# Fitting a minibinder to an ANR family regulator

The binding site on this ANR family transcriptional regulator from Pasteurellaceae mixes aromatic rings with charged side chains, spread over helices and a terminal loop. A binder has to cover the rings while leaving the neighbouring charges either water or a polar partner.

The target sequence: MDEKEQKHKEVAEKAAETERNGDYEKAARYWTKASLLTAKSAEFNWCNARSQFCQRMATRPFTGASK

The starting minibinder, 89 residues long: MSEAEKLIRIIARIYAEMVMKGKLPPDDLMKELIRKLKKEVKDSKELEELVEKIGEEELREIMSDEDAEELLEFLKQEILYGFEKYFDQ

This is the structural model for those sequences.
């Protein structure tokens, strides 16, 4: 594993840890950083999708609807 | 209702209720439920079709159509791709 991909793994693991702690704004930033540290398109897309969801959790809470 | 459908409804409801509290469900619980769900389907195509159909039905019972659509895409990511890369450690 080259140095960039090792860093990608480390940052993504930090993103996941931060997300589990409920700090979604920070987790979104880590997921975006992780996306820039990989050349693999599947991992790029995964990290960006995760970042977008974390941004939603941080800024615009989900609400209930009547049935 | 098949066991796969029951599990999808349970998973979707857990995610919906937790996100309305500003959180995500515990990883260990979700991994176990998703593992059980994957045993009840033949392949990823069947899984995707059921999650799309049954997950959307369940989420629309709980939240607005807009929120349900957004959460459904996240739910598909969790179920179809799992926790394999970043959440197993």
């Amino acid at each position: 594993m080259d140095e960039k991909e090792q860093k990608h793994k480390e940052v993504a693991e930090k993103a996941a840890e931060t997300e589990r702690n409920g700090d979604y704004e920070k987790a979104a930033r880590y997921w975006t950083k992780a996306s820039l540290l990989t050349a693999k398109s599947a991992e790029f897309n995964w990290c960006n999708a995760r970042s977008q969801f974390c941004q939603r959790m941080a800024t615009r809470p989900f609400t209930g609807a009547s049935k | 209702m098949s066991e796969a459908e029951k599990l999808i409804r349970i998973i979707a409801r857990i995610y919906a209720e937790m996100v309305m509290k500003g959180k995500l469900p515990p990883d260990d619980l979700m991994k176990e439920l998703i593992r059980k769900l994957k045993k009840e389907v033949k392949d990823s195509k069947e899984l995707e079709e059921l999650v799309e159909k049954i997950g959307e039905e369940e989420l629309r019972e709980i939240m607005s159509d807009e929120d349900a659509e957004e959460l459904l895409e996240f739910l598909k990511q969790e179920i179809l791709y799992g926790f394999e890369k970043y959440f197993d450690q």

All structures and binding changes here are computed predictions rather than experimental observations. Each mutant is made from, and compared with, the reference, meaning the best design so far.

## The binder's first loop

I10E, in helix 1, and L24S, in the following loop, are together predicted to strengthen binding. Position 10 has no lasting target contact before or after. Binder L24 rests against target E19, Y24 and F53. Serine gives up F53, keeps the backbone hydrogen bond to Y24, and adds hydrogen bonds to target E19 and R50.

A small hydroxyl group plausibly suits these charged neighbours. The pose also shifts, however, bringing binder Y15 to target R50 and F53, and neither mutation is tested alone. Both enter the reference.

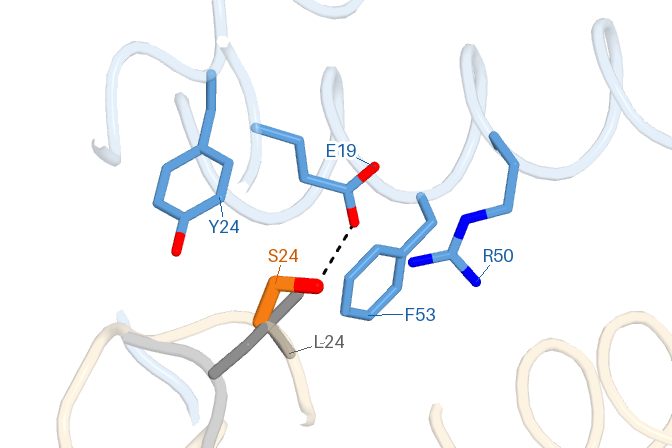
L24S, with the old side chain in gray, the new one in orange, and target E19, Y24, R50 and F53 in blue. Only one of the repeated predictions is pictured each time, with dashes for its possible hydrogen bonds; a bond that most other predictions lack is treated as absent in the text.

## Helices 1 and 4 against the aromatic face

M20W in helix 1 with E78F in helix 4 comes out behind in the prediction. Tryptophan extends the contact at position 20 from target F62 and T63 to G64 and A65. Phenylalanine still meets target W46 and R50, but cannot form glutamate's salt bridge. Covering the arginine without offering it an oxygen may cost more than the added surface returns.

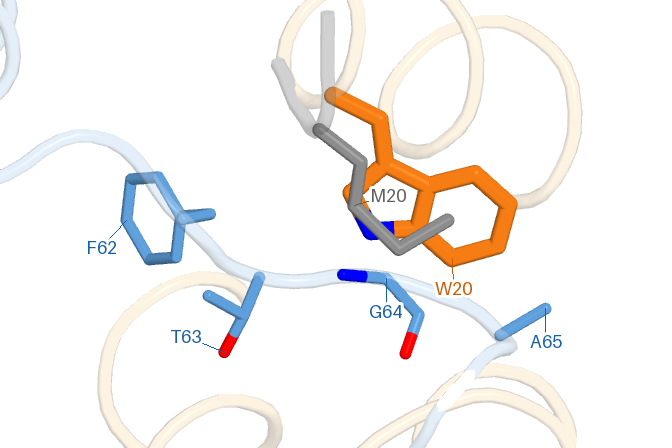
M20W beside target F62, T63, G64 and A65.

The helix 4 pair F74H and E78D underperforms in silico. Aspartate preserves the contact with target W46 and the salt bridge to R50. Binder F74 spans target Q52, F53, R56 and F62, whereas histidine reaches only Q52 and F53. The smaller, more polar ring is therefore the likelier cause.

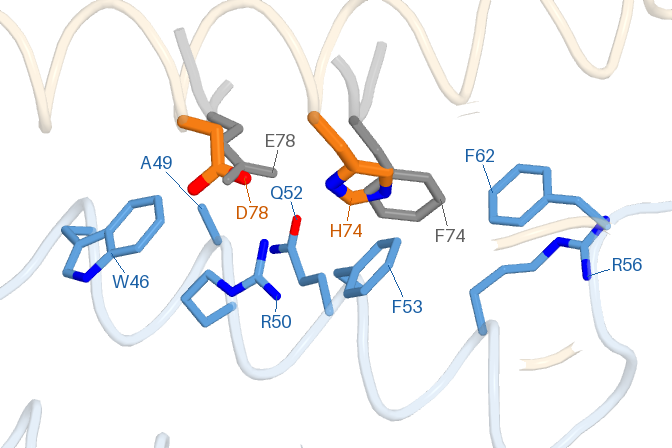
F74H and E78D among target W46, R50, Q52, F53, R56 and F62.

V19Y in helix 1 with Q77I in helix 4 gives a large predicted loss. Isoleucine touches target A49, as glutamine does. Binder V19 sits among target F53, M57 and F62; tyrosine loses F62, and nearby binder Y15 loses its hold on target R50 and F53. The bulky ring may crowd this cluster.

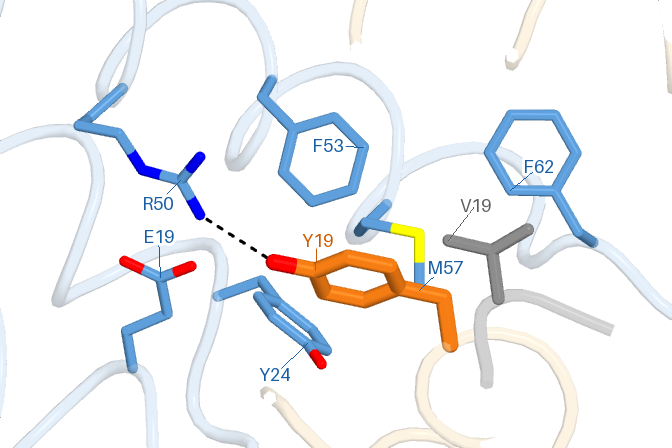
V19Y with target R50, F53, M57 and F62.

The mutant carrying F74Y and Q77G is inferior by the score. Tyrosine retains target F53 and F62 but loses Q52 and R56, while glycine gives up target A49. The added hydroxyl may displace the ring, and glycine tends to destabilize helices, so either mutation could be responsible.

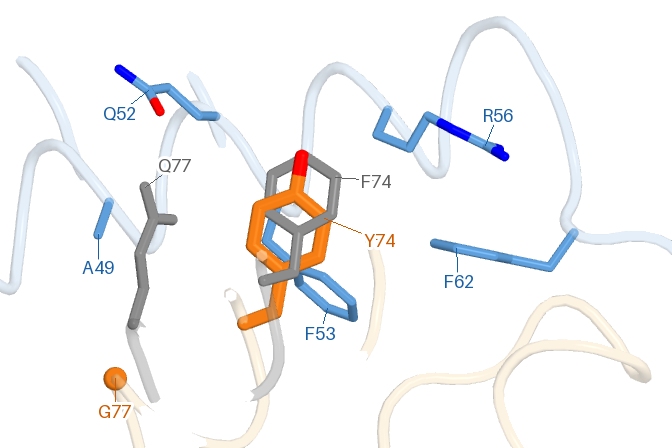
F74Y and Q77G near target A49, Q52, F53, R56 and F62.

## The loop facing target E19 and Y24

Combining K23R and S24L in the loop with Q77A is predicted to weaken binding. Position 23 only grazes the target with either side chain, and alanine at 77 hardly reaches target A49. Leucine lies against target E19 and F53 but lacks serine's hydrogen bonds, including the backbone bond to target Y24. The loop may be less well anchored as a result.

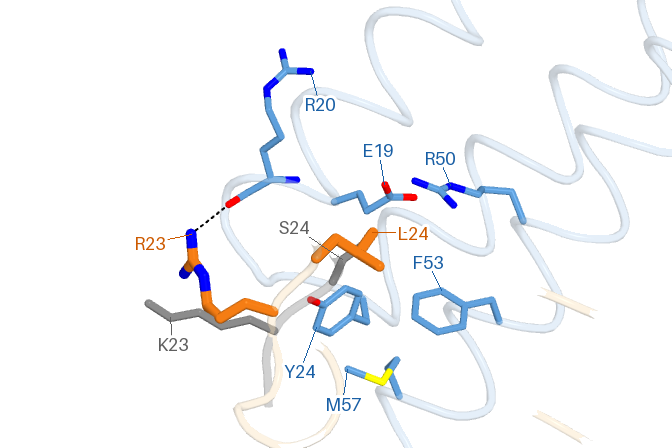
S24L and K23R beside target E19, Y24, R50, F53 and M57.

S24I with S64N, in the loop before helix 4, leaves the prediction about level, and the reference stays. Position 64 remains at the fringe of the interface. Isoleucine keeps the backbone bond to target Y24 and trades the hydrogen bonds with E19 and R50 for contact with target F53, C54 and M57. Nonpolar contact apparently can compensate for polar bonds here.

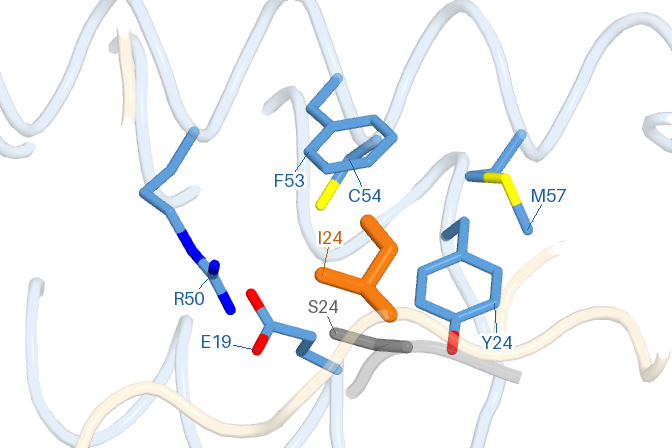
S24I among target E19, Y24, R50, F53, C54 and M57.

## Helix 4 and the target's terminal loop

D67L and E78T, both in helix 4, come out ahead in the prediction. Binder D67 forms a salt bridge with target R60, hydrogen bonds to T63 and touches F62. Leucine exchanges all of this for contact with target A65, which binder M20 and M63 now also meet. Threonine replaces the salt bridge to target R50 with a hydrogen bond.

Charged groups pay a price for shedding water, so neutral replacements may do better even when salt bridges disappear. The two contributions cannot be separated, and both mutations are carried forward.

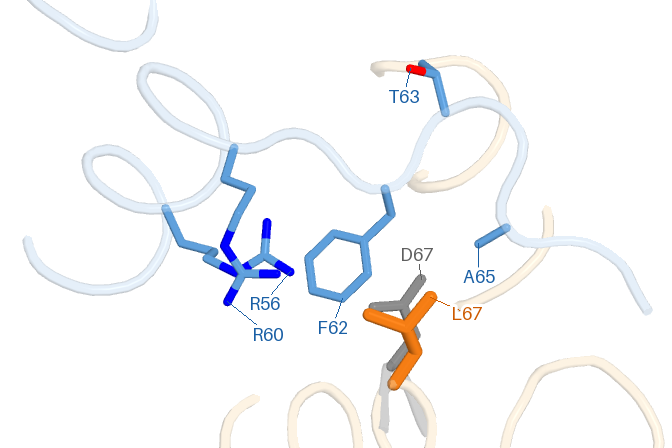
D67L near target R56, R60, F62, T63 and A65.

V19A with the reversions L67D and T78E falls far behind in the prediction. The salt bridges to target R60 and R50 return, while binder M20 leaves target A65 and S66. Alanine at 19 keeps target F62 but loses F53 and M57. Undoing the preceding gain probably accounts for some of the drop, leaving alanine's share uncertain.

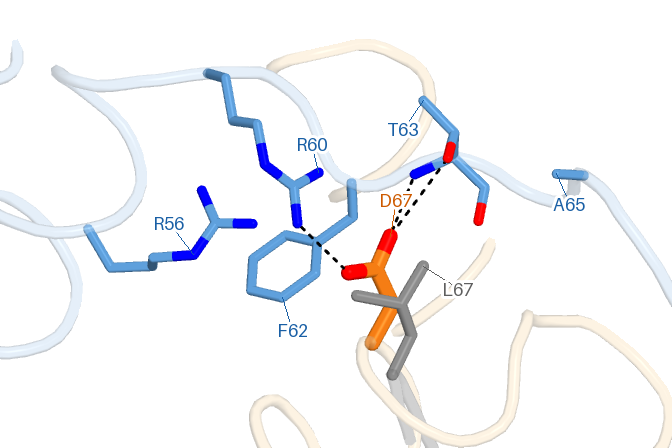
L67D beside target R56, R60, F62, T63 and A65.

I62L in helix 3, with L67D and E84K in helix 4, yields a predicted loss. Position 62 loses its backbone hydrogen bond to target K67, and position 84 stays marginal. Aspartate touches target F62 without forming a salt bridge, and binder M20 and M63 both lose target A65. Since binder T78 is still present, this hints that the arrangement around the target's loop matters in itself.

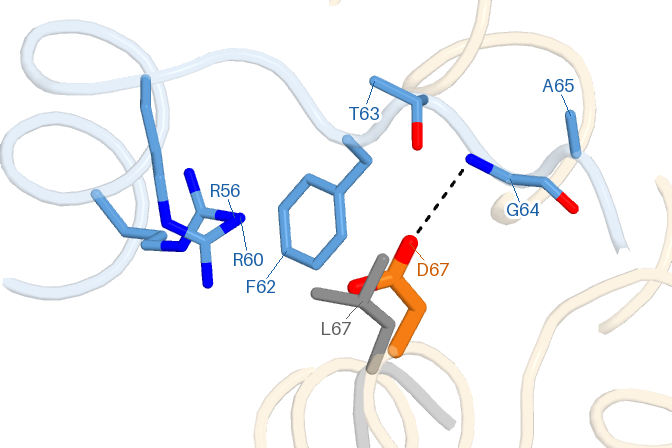
L67D with target R56, R60, F62, T63, G64 and A65.

## The first loop and the face of helix 4

G22E in the loop with L71N in helix 4 is far inferior by the score. Glycine's backbone hydrogen bond to target Y24 disappears, and glutamate makes only glancing contacts. Asparagine still meets target F62, but places a polar amide against the ring. Glycine may permit a backbone shape that glutamate resists, though either change could be costly.

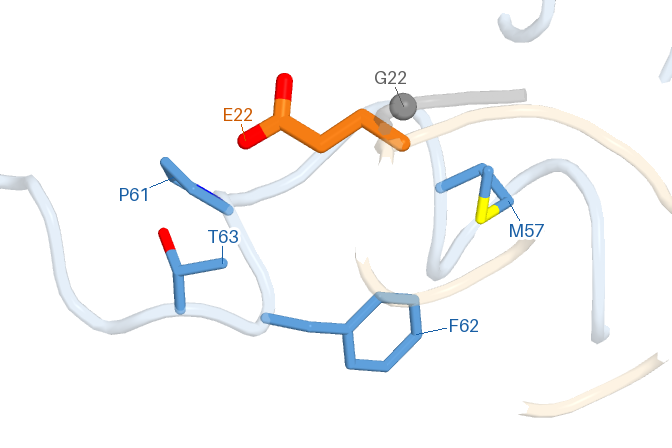
G22E near target M57, P61, F62 and T63.

S24M with G82D in helix 4 is predicted to weaken binding greatly. Methionine spreads onto target F53, C54 and M57 and drops the hydrogen bonds to E19 and R50. Binder P25 loses target F53, and binder D27 loses its salt bridge to target R20. Position 82 scarcely meets the target in either form. The long methionine may displace its neighbours, or aspartate may fit poorly in glycine's place.

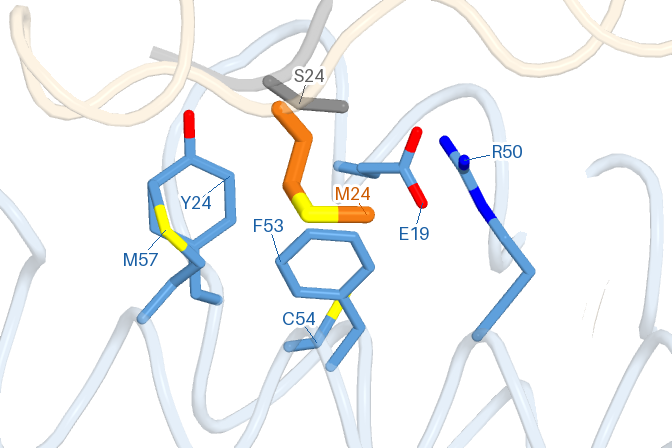
S24M among target E19, Y24, R50, F53, C54 and M57.

## Helix 1 beside target F53

M18A and V19A in helix 1, together with I62L, outperform the reference in silico. Position 18 has no stable target contact, alanine at 19 retains only target F62, and leucine at 62 keeps the backbone bond to target K67. Binder M20 gains a backbone hydrogen bond with target G64, while binder S24 loses its bond to target R50.

Smaller side chains may let the backbones approach, but the contacts do not fully explain the gain. All three mutations join the reference. V19A and I62L each appear in an earlier losing mutant, which shows why a combination's result cannot be assigned to each of its members.

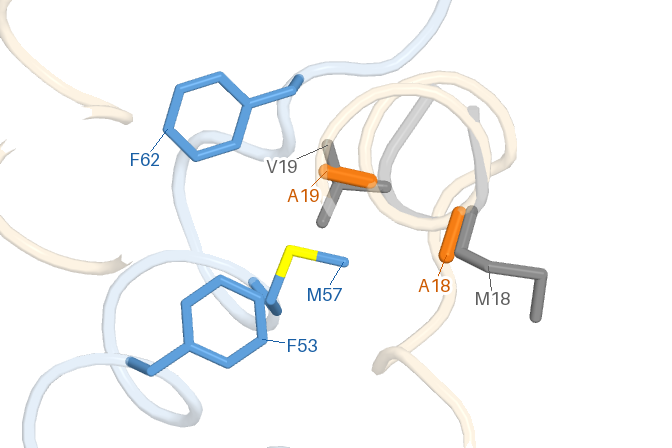
V19A and M18A with target F53, M57 and F62.

Y15E in helix 1 with E84D produces a large predicted loss. Tyrosine hydrogen bonds to target R50 and leans on F53. Glutamate keeps neither interaction, although its charge complements the arginine. Aspartate at 84 also loses target A42. The tyrosine's combination of reach, ring and hydroxyl is probably the greater sacrifice.

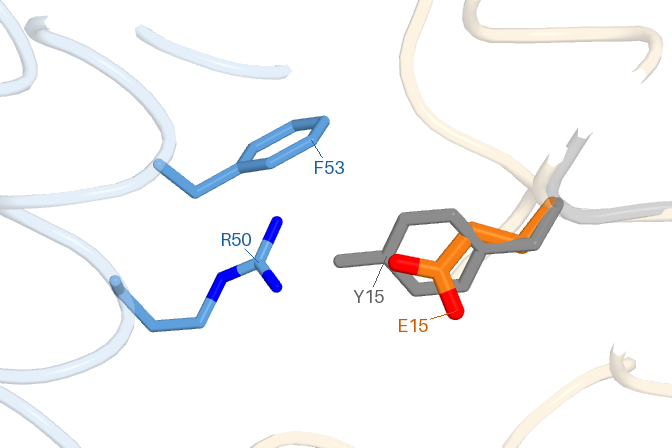
Y15E beside target R50 and F53.

## Helix 4 beside target R56 and F62

The mutant with L67F and F74M underperforms by a wide margin in silico. Phenylalanine at 67 keeps target A65 and adds F62, while methionine at 74 loses target Q52. The backbone bond between binder M20 and target G64 also goes. A flexible chain may be a poor substitute for the flat ring at 74, or extra bulk at 67 may move the target's loop.

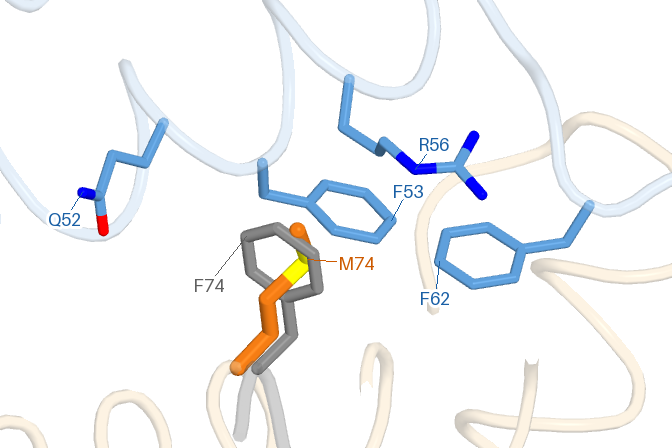
F74M among target Q52, F53, R56 and F62.

L67D, T78E and E84K together are predicted to weaken binding sharply. Aspartate forms salt bridges with target R56 and R60, and glutamate with R50, while lysine only brushes target A42. Binder M20 loses its backbone bond to target G64 and its contacts with A65 and S66. Again, the added ion pairs do not appear to repay the lost loop contacts.

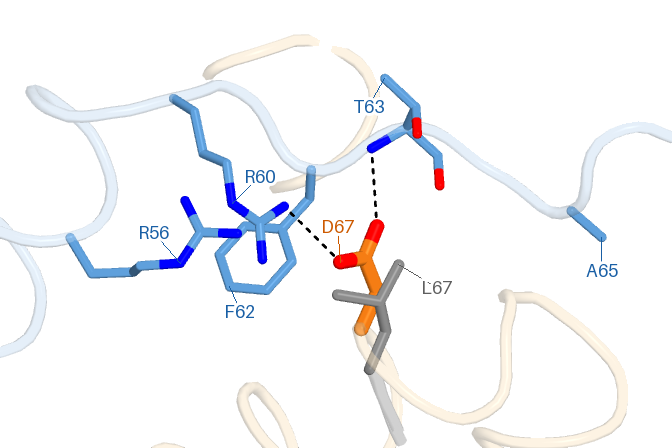
L67D facing target R56, R60, F62, T63 and A65.

## The whole interface

The best design carries I10E, M18A, V19A, L24S, I62L, D67L and E78T. It is far superior to the start by the score, and its interface is predicted with confidence.

Its sequence: MSEAEKLIREIARIYAEAAMKGKSPPDDLMKELIRKLKKEVKDSKELEELVEKIGEEELRELMSDELAEELLEFLKQTILYGFEKYFDQ

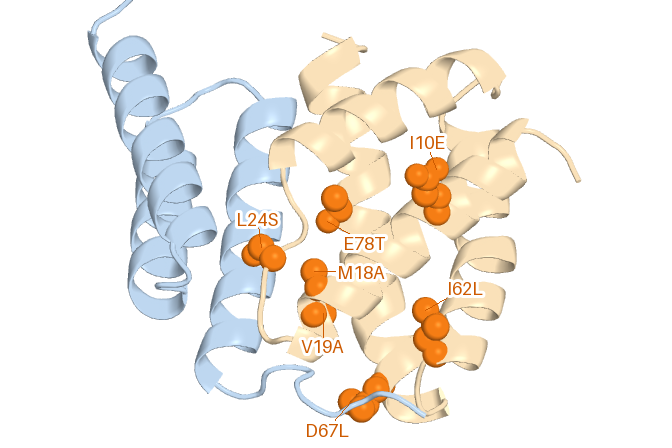
The final complex, with the target in pale blue, the binder in pale orange and the side chains that differ from the start as orange spheres.

On the target's helical face, the predictions favor aromatic binder residues: F74 across target Q52, F53, R56 and F62, and Y15 linking target R50 and F53. Binder position 78 does best with threonine, a neutral partner for target R50, though it enters only alongside D67L. In the first loop, the predictions favor glycine at 22 and serine at 24, both bonding through the backbone to target Y24, with isoleucine apparently tolerated at 24. Binder D27, E70 and K85 supply salt bridges to target R20, R56 and E43, respectively, but their value is untested.

Along the target's terminal loop, the favored binder has M20, leucines at 62, 67 and 71, and alanines at 18 and 19, with backbone hydrogen bonds to target G64 and K67. The predictions disfavor mutants that put a bulky ring at 19, an acid at 15, 22 or 67, or histidine, tyrosine or methionine at 74. Because every mutant combines mutations, these preferences are inferences, and they are firmest where the pattern repeats, at binder positions 67 and 74.